# A nanobody against a fungal rhodanese domain

The target is a rhodanese domain-containing protein from the fungal family Physalacriaceae, and the sequence used may be just one domain of it. The site is a helix face and the loop leading into it, with a few side chains from neighbouring segments.

Target sequence: MISAGDIHSLLEDARLSQILVVDVRLTDVEQNSFIKGAFNLPAHSFYPTLQSLMPILTRYSLVVFHCNNCKPTGRGPRTAAWYQDELDKWELTESRAAVLEGGIKGWIDKYGEDELTSKL

Starting nanobody: QVQLQESGGGLVQPGGSLRLSCAASGRPVSLDGMSWFRQAPGKEREFVAVAYANNAMTFYADSVQGRFTVSRDDAKNTVYLQMNSLKPEDTAVYYCAIDPLDDRYDDDFYWGQGTQVTVSS

The predicted pose of the binder on its target:
């Protein structure tokens, strides 16, 4: 897992990093906020579409997955592991998966009023 | 629809080791998270560890980090928990759990029956 503070720093320094945030929530029933620039790729359809997404995702050196709170048994860790397993199968080392510690809830607690946080 | 059978529990001295196994049957579980939970007497069931696809990612509770290793063999539909440097506070019933793929919300796990681990001199 990777902290919200580390992700915030990487996003602020976008010229020095190729980072993508992937929000795997299906609906926004729990939270109306998101991290600016995040892709919404719902977990329930992520695995069936993963092969077609690989040419896009692998352009980023770090792909950070998140759900609501990112408990170890949650959707964020699961989808991150699917991407990392695919990278490992293809022996691709230019990209890696990570999980946002605390999910969007943890982000909002720390950065809810920050310029990198959009509200719906 | 999936059945889980834990094995490998027992009595062990402090500082000792045990290896738990959990075999899944009924369907392949390669896309599911395979987890270990534990429940000590008088306490709530707590998360221990989880292994995802081909061990590409594993996660641990802070209390077991560095002492326990979770791994899975998807060809055998089986998850393992290697427990090293065991302490009396690790005494609990250990449960295997499967987090099914279709999880729009949380916590609708399939559970095993549990295996007792006792750490005592």
């Amino acid at each position: 897992m990777i902290s919200a503070g580390d992700i915030h720093s990487l996003l602020e320094d976008a010229r020095l990093s190729q980072i993508l945030v992937v929000d795997v929530r299906l609906t926004d029933v729990e939270q109306n906020s998101f991290i600016k620039g995040a892709f919404n790729l719902p977990a329930h359809s992520f695995y069936p579409t993963l092969q077609s997404l690989m040419p896009i995702l692998t352009r980023y050196s770090l792909v950070v997955f998140h759900c609501n709170n990112c408990k170890p048994t949650g959707r964020g860790p699961r989808t991150a592991a699917w991407y990392q397993d695919e990278l490992d199968k293809w022996e691709l080392t230019e990209s890696r998966a990570a999980v946002l510690e605390g999910g969007i809830k943890g982000w909002i607690d720390k950065y809810g009023e920050d310029e990198l946080t959009s509200k719906l | 629809q999936v059945q889980l059978q834990e094995s490998g529990g027992g009595l062990v001295q402090p500082g000792g080791s045990l290896r738990l196994s959990c075999a899944a049957s009924g369907r392949p579980v390669s896309l599911d998270g395979m987890s270990w939970f534990r429940q000590a007497p008088g306490k709530e069931r707590e998360f221990v560890a989880v292994a995802y696809a081909n061990n590409a990612m594993t996660f641990y509770a802070d209390s077991v980090q560095g002492r326990f290793t979770v791994s899975r063999d998807d060809a055998k539909n089986t998850v393992y928990l290697q427990m090293n440097s065991l302490k009396p506070e690790d005494t609990a019933v250990y449960y295997c759990a499967i987090d099914p793929l279709d999880d729009r919300y949380d916590d609708d796990f399939y559970w095993g029956q549990g295996t007792q681990v006792t750490v005592s001199s």

All structures and outcomes here come from a structure prediction model, and real binding may differ. Numbering is sequential along each chain, not an antibody scheme. Substitutions are always in the binder, and each variant is compared with the parent sequence, the best design up to that point.

## CDR2 and its neighbours on the helix face

The first variant is S35R+A53I+Y105S. The binder's Ser35 grazes target Thr73, Ala53 rests on target Asp85, and Tyr105 has no steady partner. It ranks far lower than the parent sequence, and the model cannot place it with confidence. An arginine may be too bulky at position 35, but the substitutions cannot be judged separately.

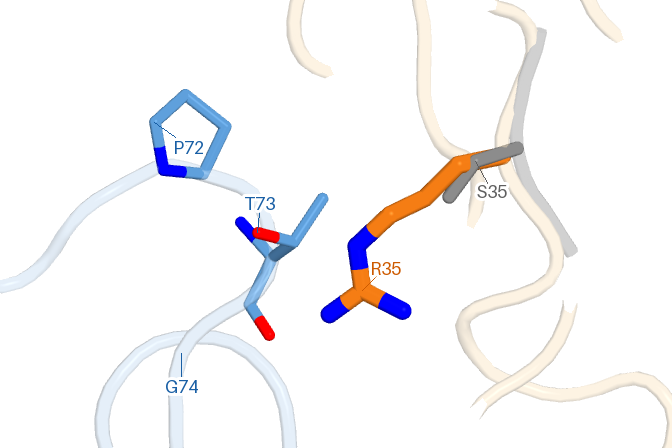
S35R beside target Pro72, Thr73 and Gly74, with the old side chain gray, the new one orange and target residues blue. Throughout, dashed lines are the polar contacts of just the one model drawn; a bond that most other predictions lack is treated as absent in the text.

A53L+D99E+L101M again replaces the alanine against Asp85. It also alters CDR3, where Asp99 makes a salt bridge and a backbone hydrogen bond with target Arg78, and Leu101 lies against target Trp82. The ranking falls a long way, with no reliable binding mode. Glutamate keeps the charge but is a methylene longer, which could upset the salt bridge's geometry.

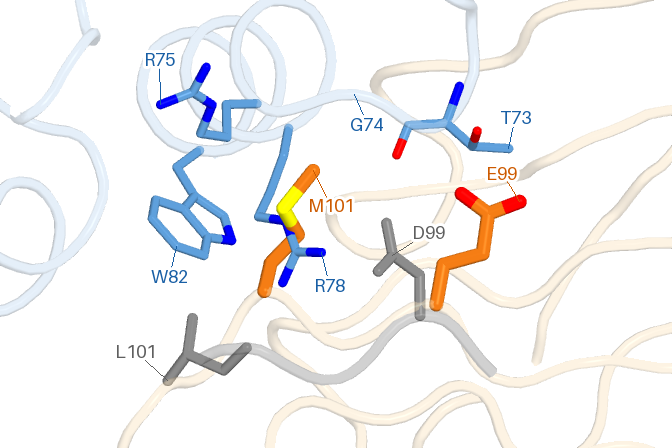
L101M and D99E near target Arg75, Arg78 and Trp82.

In V50T+A53S+R104D, the binder gives up Val50, which sits on target Pro72, along with Ala53 on Asp85 and Arg104, which has no lasting contact. This variant also ranks much lower and has no dependable pose. Threonine is shaped like valine, but its hydroxyl may be a poor partner for the nonpolar proline ring.

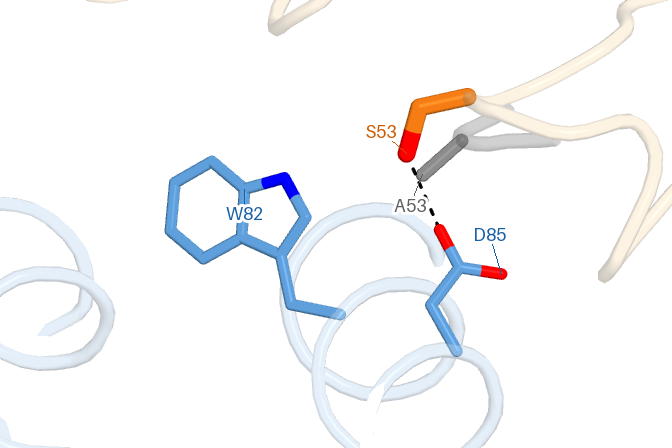
A53S next to target Trp82 and Asp85.

A53V+F59K+D99G changes the same alanine, the aspartate paired with Arg78, and Phe59, whose ring covers target Met1, Pro72 and Pro77. It comes out far lower, its placement uncertain. Putting a charge on a hydrophobic patch and removing a salt bridge are each plausible causes.

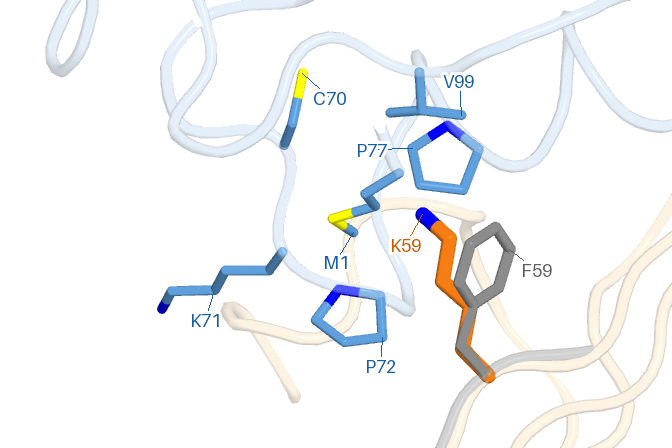
F59K among target Met1, Lys71, Pro72, Pro77 and Val99.

S35P+N54M+F59V replaces the serine near Thr73, the phenylalanine over the prolines, and Asn54, which hydrogen-bonds to target Asp85. Far lower is again the ranking, and no convincing complex forms. Methionine cannot supply that side-chain hydrogen bond, valine covers less surface than phenylalanine, and proline may distort the strand at position 35.

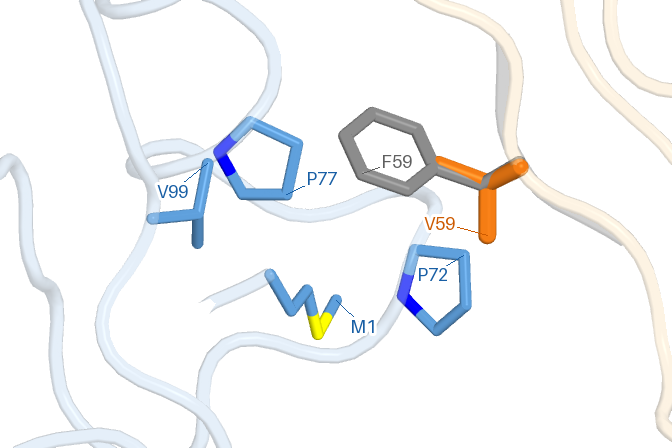
F59V facing target Met1, Pro72, Pro77 and Val99.

S35D+A56V+L101I involves Ser35 beside Thr73, Ala56 against target Gln84 and Asp85, and Leu101 on Trp82. The variant ranks well below the parent sequence and cannot be positioned reliably. A partly buried carboxylate or added β-branching could be responsible. Nothing so far is kept, so the starting design remains the parent sequence.

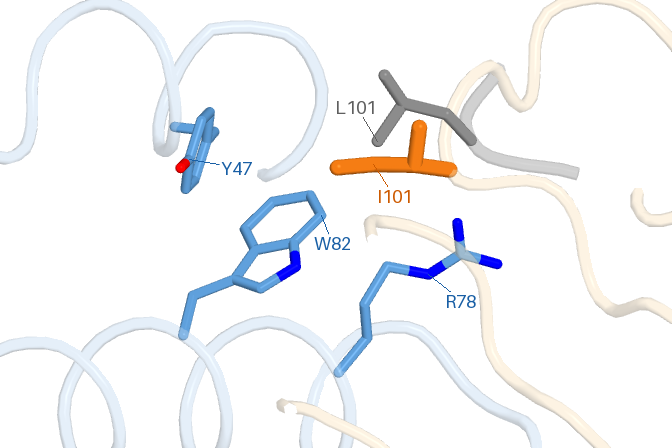
L101I near target Tyr47, Arg78 and Trp82.

## The CDR3 loop

Y105D is a single substitution, at a tyrosine with no steady hold on the target. It ranks higher and becomes the parent sequence. The new Asp105 forms a salt bridge with target Arg75, hydrogen-bonds to the backbone of Asn68 and Arg75, and touches Cys67. The binder's Leu31 also gains a backbone hydrogen bond with target Arg78. A short carboxylate probably suits this spot because it can accept bonds from backbone amides while pairing with the arginine.

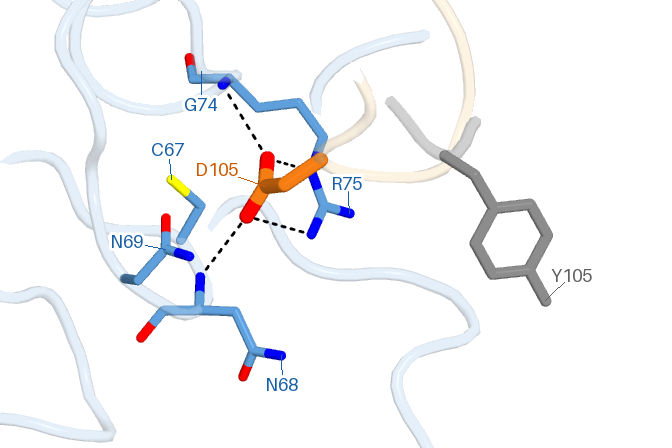
Y105D with target Cys67, Asn68, Asn69, Gly74 and Arg75.

Next is G33D+D103G+F109V. The binder's Gly33 lightly touches target Arg78, Asp103 hydrogen-bonds to target His44 and through backbone to Arg75, and Phe109 leans on Thr73. The result ranks far lower, without a trustworthy pose, and is dropped. There may be no room for a side chain at position 33, while the other substitutions remove a polar group and trim an aromatic contact.

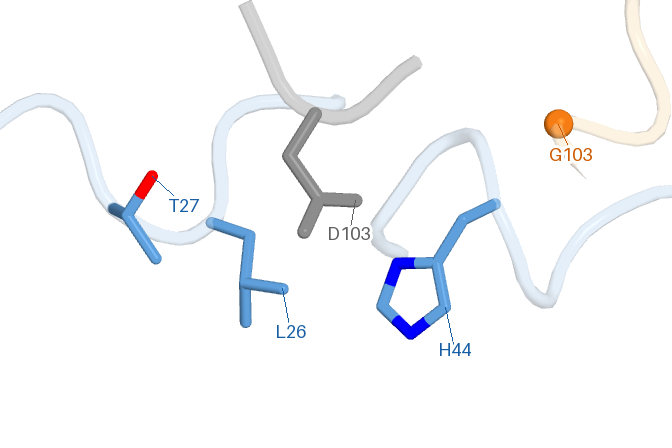
D103G near target Leu26, Thr27 and His44.

## The rim of the interface

L31I+A53R+D108E changes Leu31, which contacts target Tyr47 and has the backbone bond with Arg78, Ala53 on Asp85, and Asp108, which has no regular partner. This combination ranks higher, and all of it is carried forward. Ile31 lies against both Tyr47 and Trp82, and its backbone bond is now with Trp82. Arg53 forms a salt bridge with Asp85 and a hydrogen bond to Tyr47, while Glu108 stays clear of the target.

Better aromatic packing and the new charge pair could both contribute. Position 53 evidently tolerates a large residue, so size there is unlikely to be the whole explanation for the earlier losses.

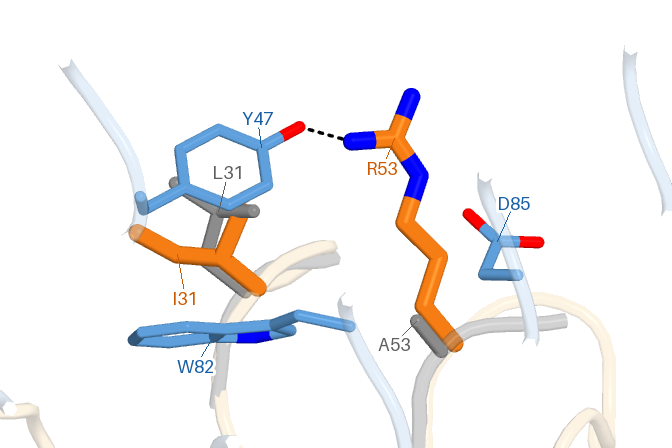
L31I and A53R with target Tyr47, Trp82 and Asp85.

R104L replaces an arginine that has no consistent contact. The ranking is essentially unchanged, and the parent sequence stays. Leu104 only brushes target Asp28 and Arg75, and the binder's Arg53 picks up some packing against Tyr47. Position 104 seems too peripheral for this exchange to matter.

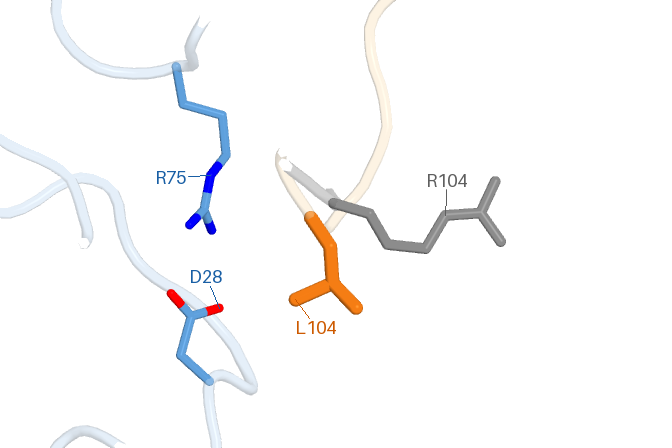
R104L beside target Asp28 and Arg75.

In P28D+D32Q+D107E, the binder's Pro28 and Asp107 have no steady contacts, whereas Asp32 makes a salt bridge with target Arg78. The variant ranks higher and takes over as the parent sequence. Neither Asp28 nor Gln32 engages the target, and Glu107 just skims target Lys71 and Thr73.

Elsewhere, the binder's Phe37 reaches Thr73, Asp103 settles against Arg75, and Asp102 gains a backbone bond with Arg78 as Asp99 loses its own. The substituted residues' contacts do not explain the gain, which may come from a slight reseating of the loops. The salt bridge from position 32 appears dispensable in this setting.

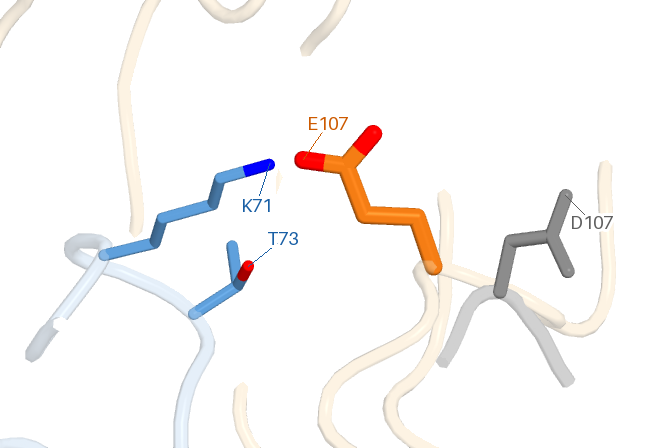
D107E near target Lys71 and Thr73.

## The CDR loops along the helix

Y52H+R53P+D105N alters both CDR2 and CDR3. Tyr52 hydrogen-bonds to the backbone of target Pro72 and lies across Pro77, Arg78 and Ala81. Arg53 engages Tyr47 and Asp85, and Asp105 holds Gly74 and Arg75. The variant drops far below the parent sequence.

The pose shifts. His52 keeps the hydrogen bond but loses Pro77, Pro53 only grazes Trp82 and Asp85, and Asn105 is left faintly touching target Glu30. The binder's Ile31 no longer packs against Trp82, Phe37 leaves Thr73, and Asp102 loses its bond with Arg78. Glu107 finds a salt bridge with target Lys71, but this apparently cannot offset the loss of charge pairs at both ends of the site.

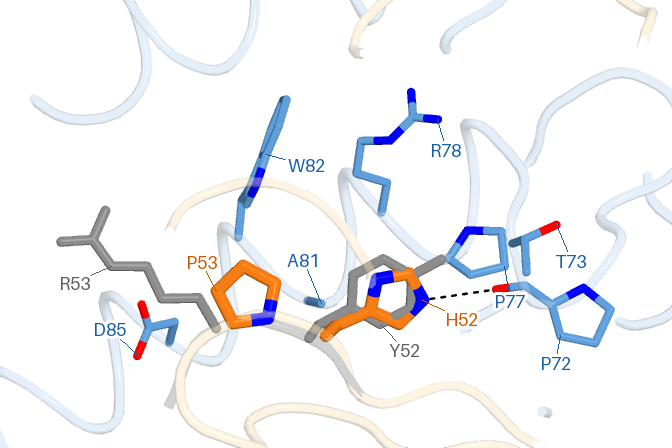
Y52H and R53P against target Pro72, Pro77, Arg78, Ala81, Trp82 and Asp85.

N54K changes only the asparagine that packs against and hydrogen-bonds to target Asp85. It ranks far lower. Despite its complementary charge, Lys54 finds no steady partner. The binder's Ala56 comes away from Gln84 and Asp85, and Ile31 stops packing on Trp82, although Asp105 regains Cys67. Lysine is probably too long and flexible to hold this turn against the helix.

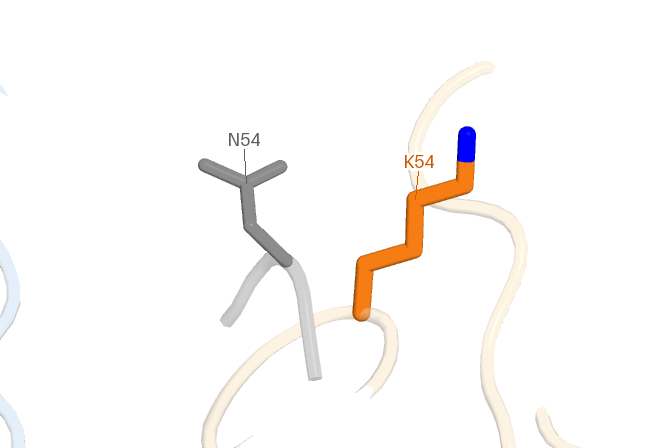
Close-up of N54K on the binder.

I31G+D102N+F109W replaces Ile31 on target Tyr47 and Trp82, Asp102 with its backbone bond to Arg78, and Phe109 on Thr73. This one ranks lower, though not drastically, and is not kept. Gly31 retains the backbone bond with Trp82 but packs against neither ring. Asn102 barely reaches His44 and Arg78, and Trp109 still meets Thr73.

The binder's Pro100 gains a backbone bond with Arg78, while Phe37, Arg53 and Leu101 lose packing on Thr73, Asp85 and Arg78 respectively. Removing the side chain at position 31 is a likely contributor, though it is not tested alone.

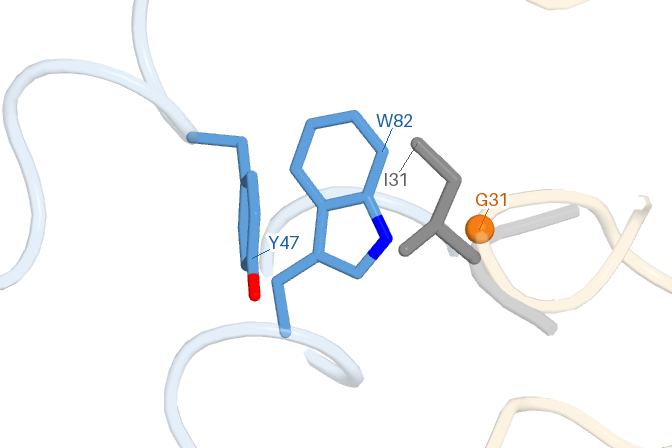
I31G beside target Tyr47 and Trp82.

N54S puts a smaller polar residue in place of the asparagine bonded to Asp85. It ranks much lower than the parent sequence. Ser54 touches target Gln84 and Asp85 but makes no hydrogen bond. The binder also loses the packing of Ile31 on Trp82 and Ala56 on Gln84, and the bond from Arg53 to Tyr47. Together with the lysine result, this suggests that asparagine has the length and geometry to bond with Asp85 and keep its neighbours seated.

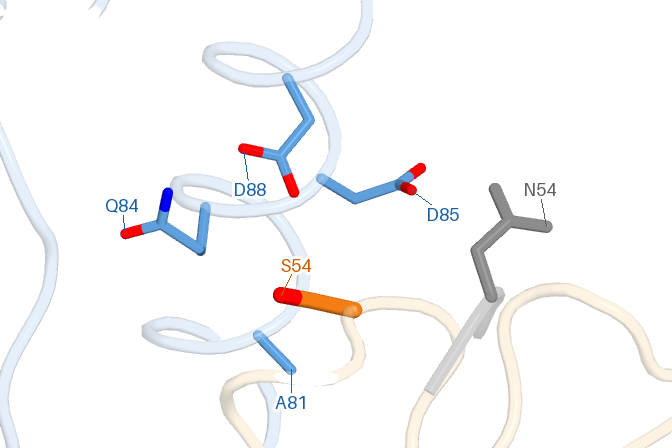
N54S near target Ala81, Gln84, Asp85 and Asp88.

## The interface as a whole

The best design combines Y105D, L31I+A53R+D108E and P28D+D32Q+D107E. It ranks far higher than the starting nanobody, and its predicted interface is confident.

Final nanobody: QVQLQESGGGLVQPGGSLRLSCAASGRDVSIQGMSWFRQAPGKEREFVAVAYRNNAMTFYADSVQGRFTVSRDDAKNTVYLQMNSLKPEDTAVYYCAIDPLDDRDDEEFYWGQGTQVTVSS

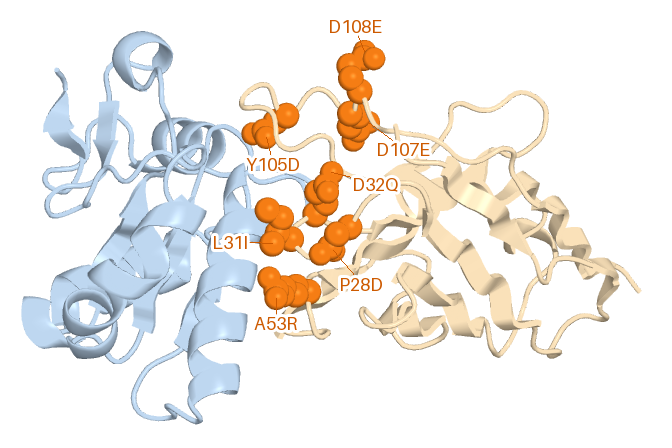
The final complex, with the target pale blue, the binder pale orange and side chains that differ from the start as orange spheres.

The predictions favor a hydrophobic centre with matched polar groups on either side. The clearest evidence, from single substitutions, is for aspartate at binder position 105, facing target Arg75 and the nearby backbone, and for asparagine at 54, bonded to target Asp85. Arginine at 53 complements that same aspartate, and Asp99 pairs with target Arg78, although these positions were only changed in combination.

In the centre, the modelled complex keeps aromatic and aliphatic binder residues, Phe47, Val50, Tyr52 and Phe59, over the target surface around Pro72 and Pro77. Met57 covers target Ala80 and Ala81, and Phe37 and Phe109 meet Thr73. Aliphatic side chains at binder positions 31 and 101 suit target Trp82, with Ile31 also reaching Tyr47.

The predictions argue against lysine or serine at position 54. More tentatively, they disfavor bulk or charge at 33 and 35, polar or smaller residues over the prolines, and removing the side chain at 31 or the charges at 53, 99 and 105. A charge that merely complements the target is not expected to help unless the side chain also fits.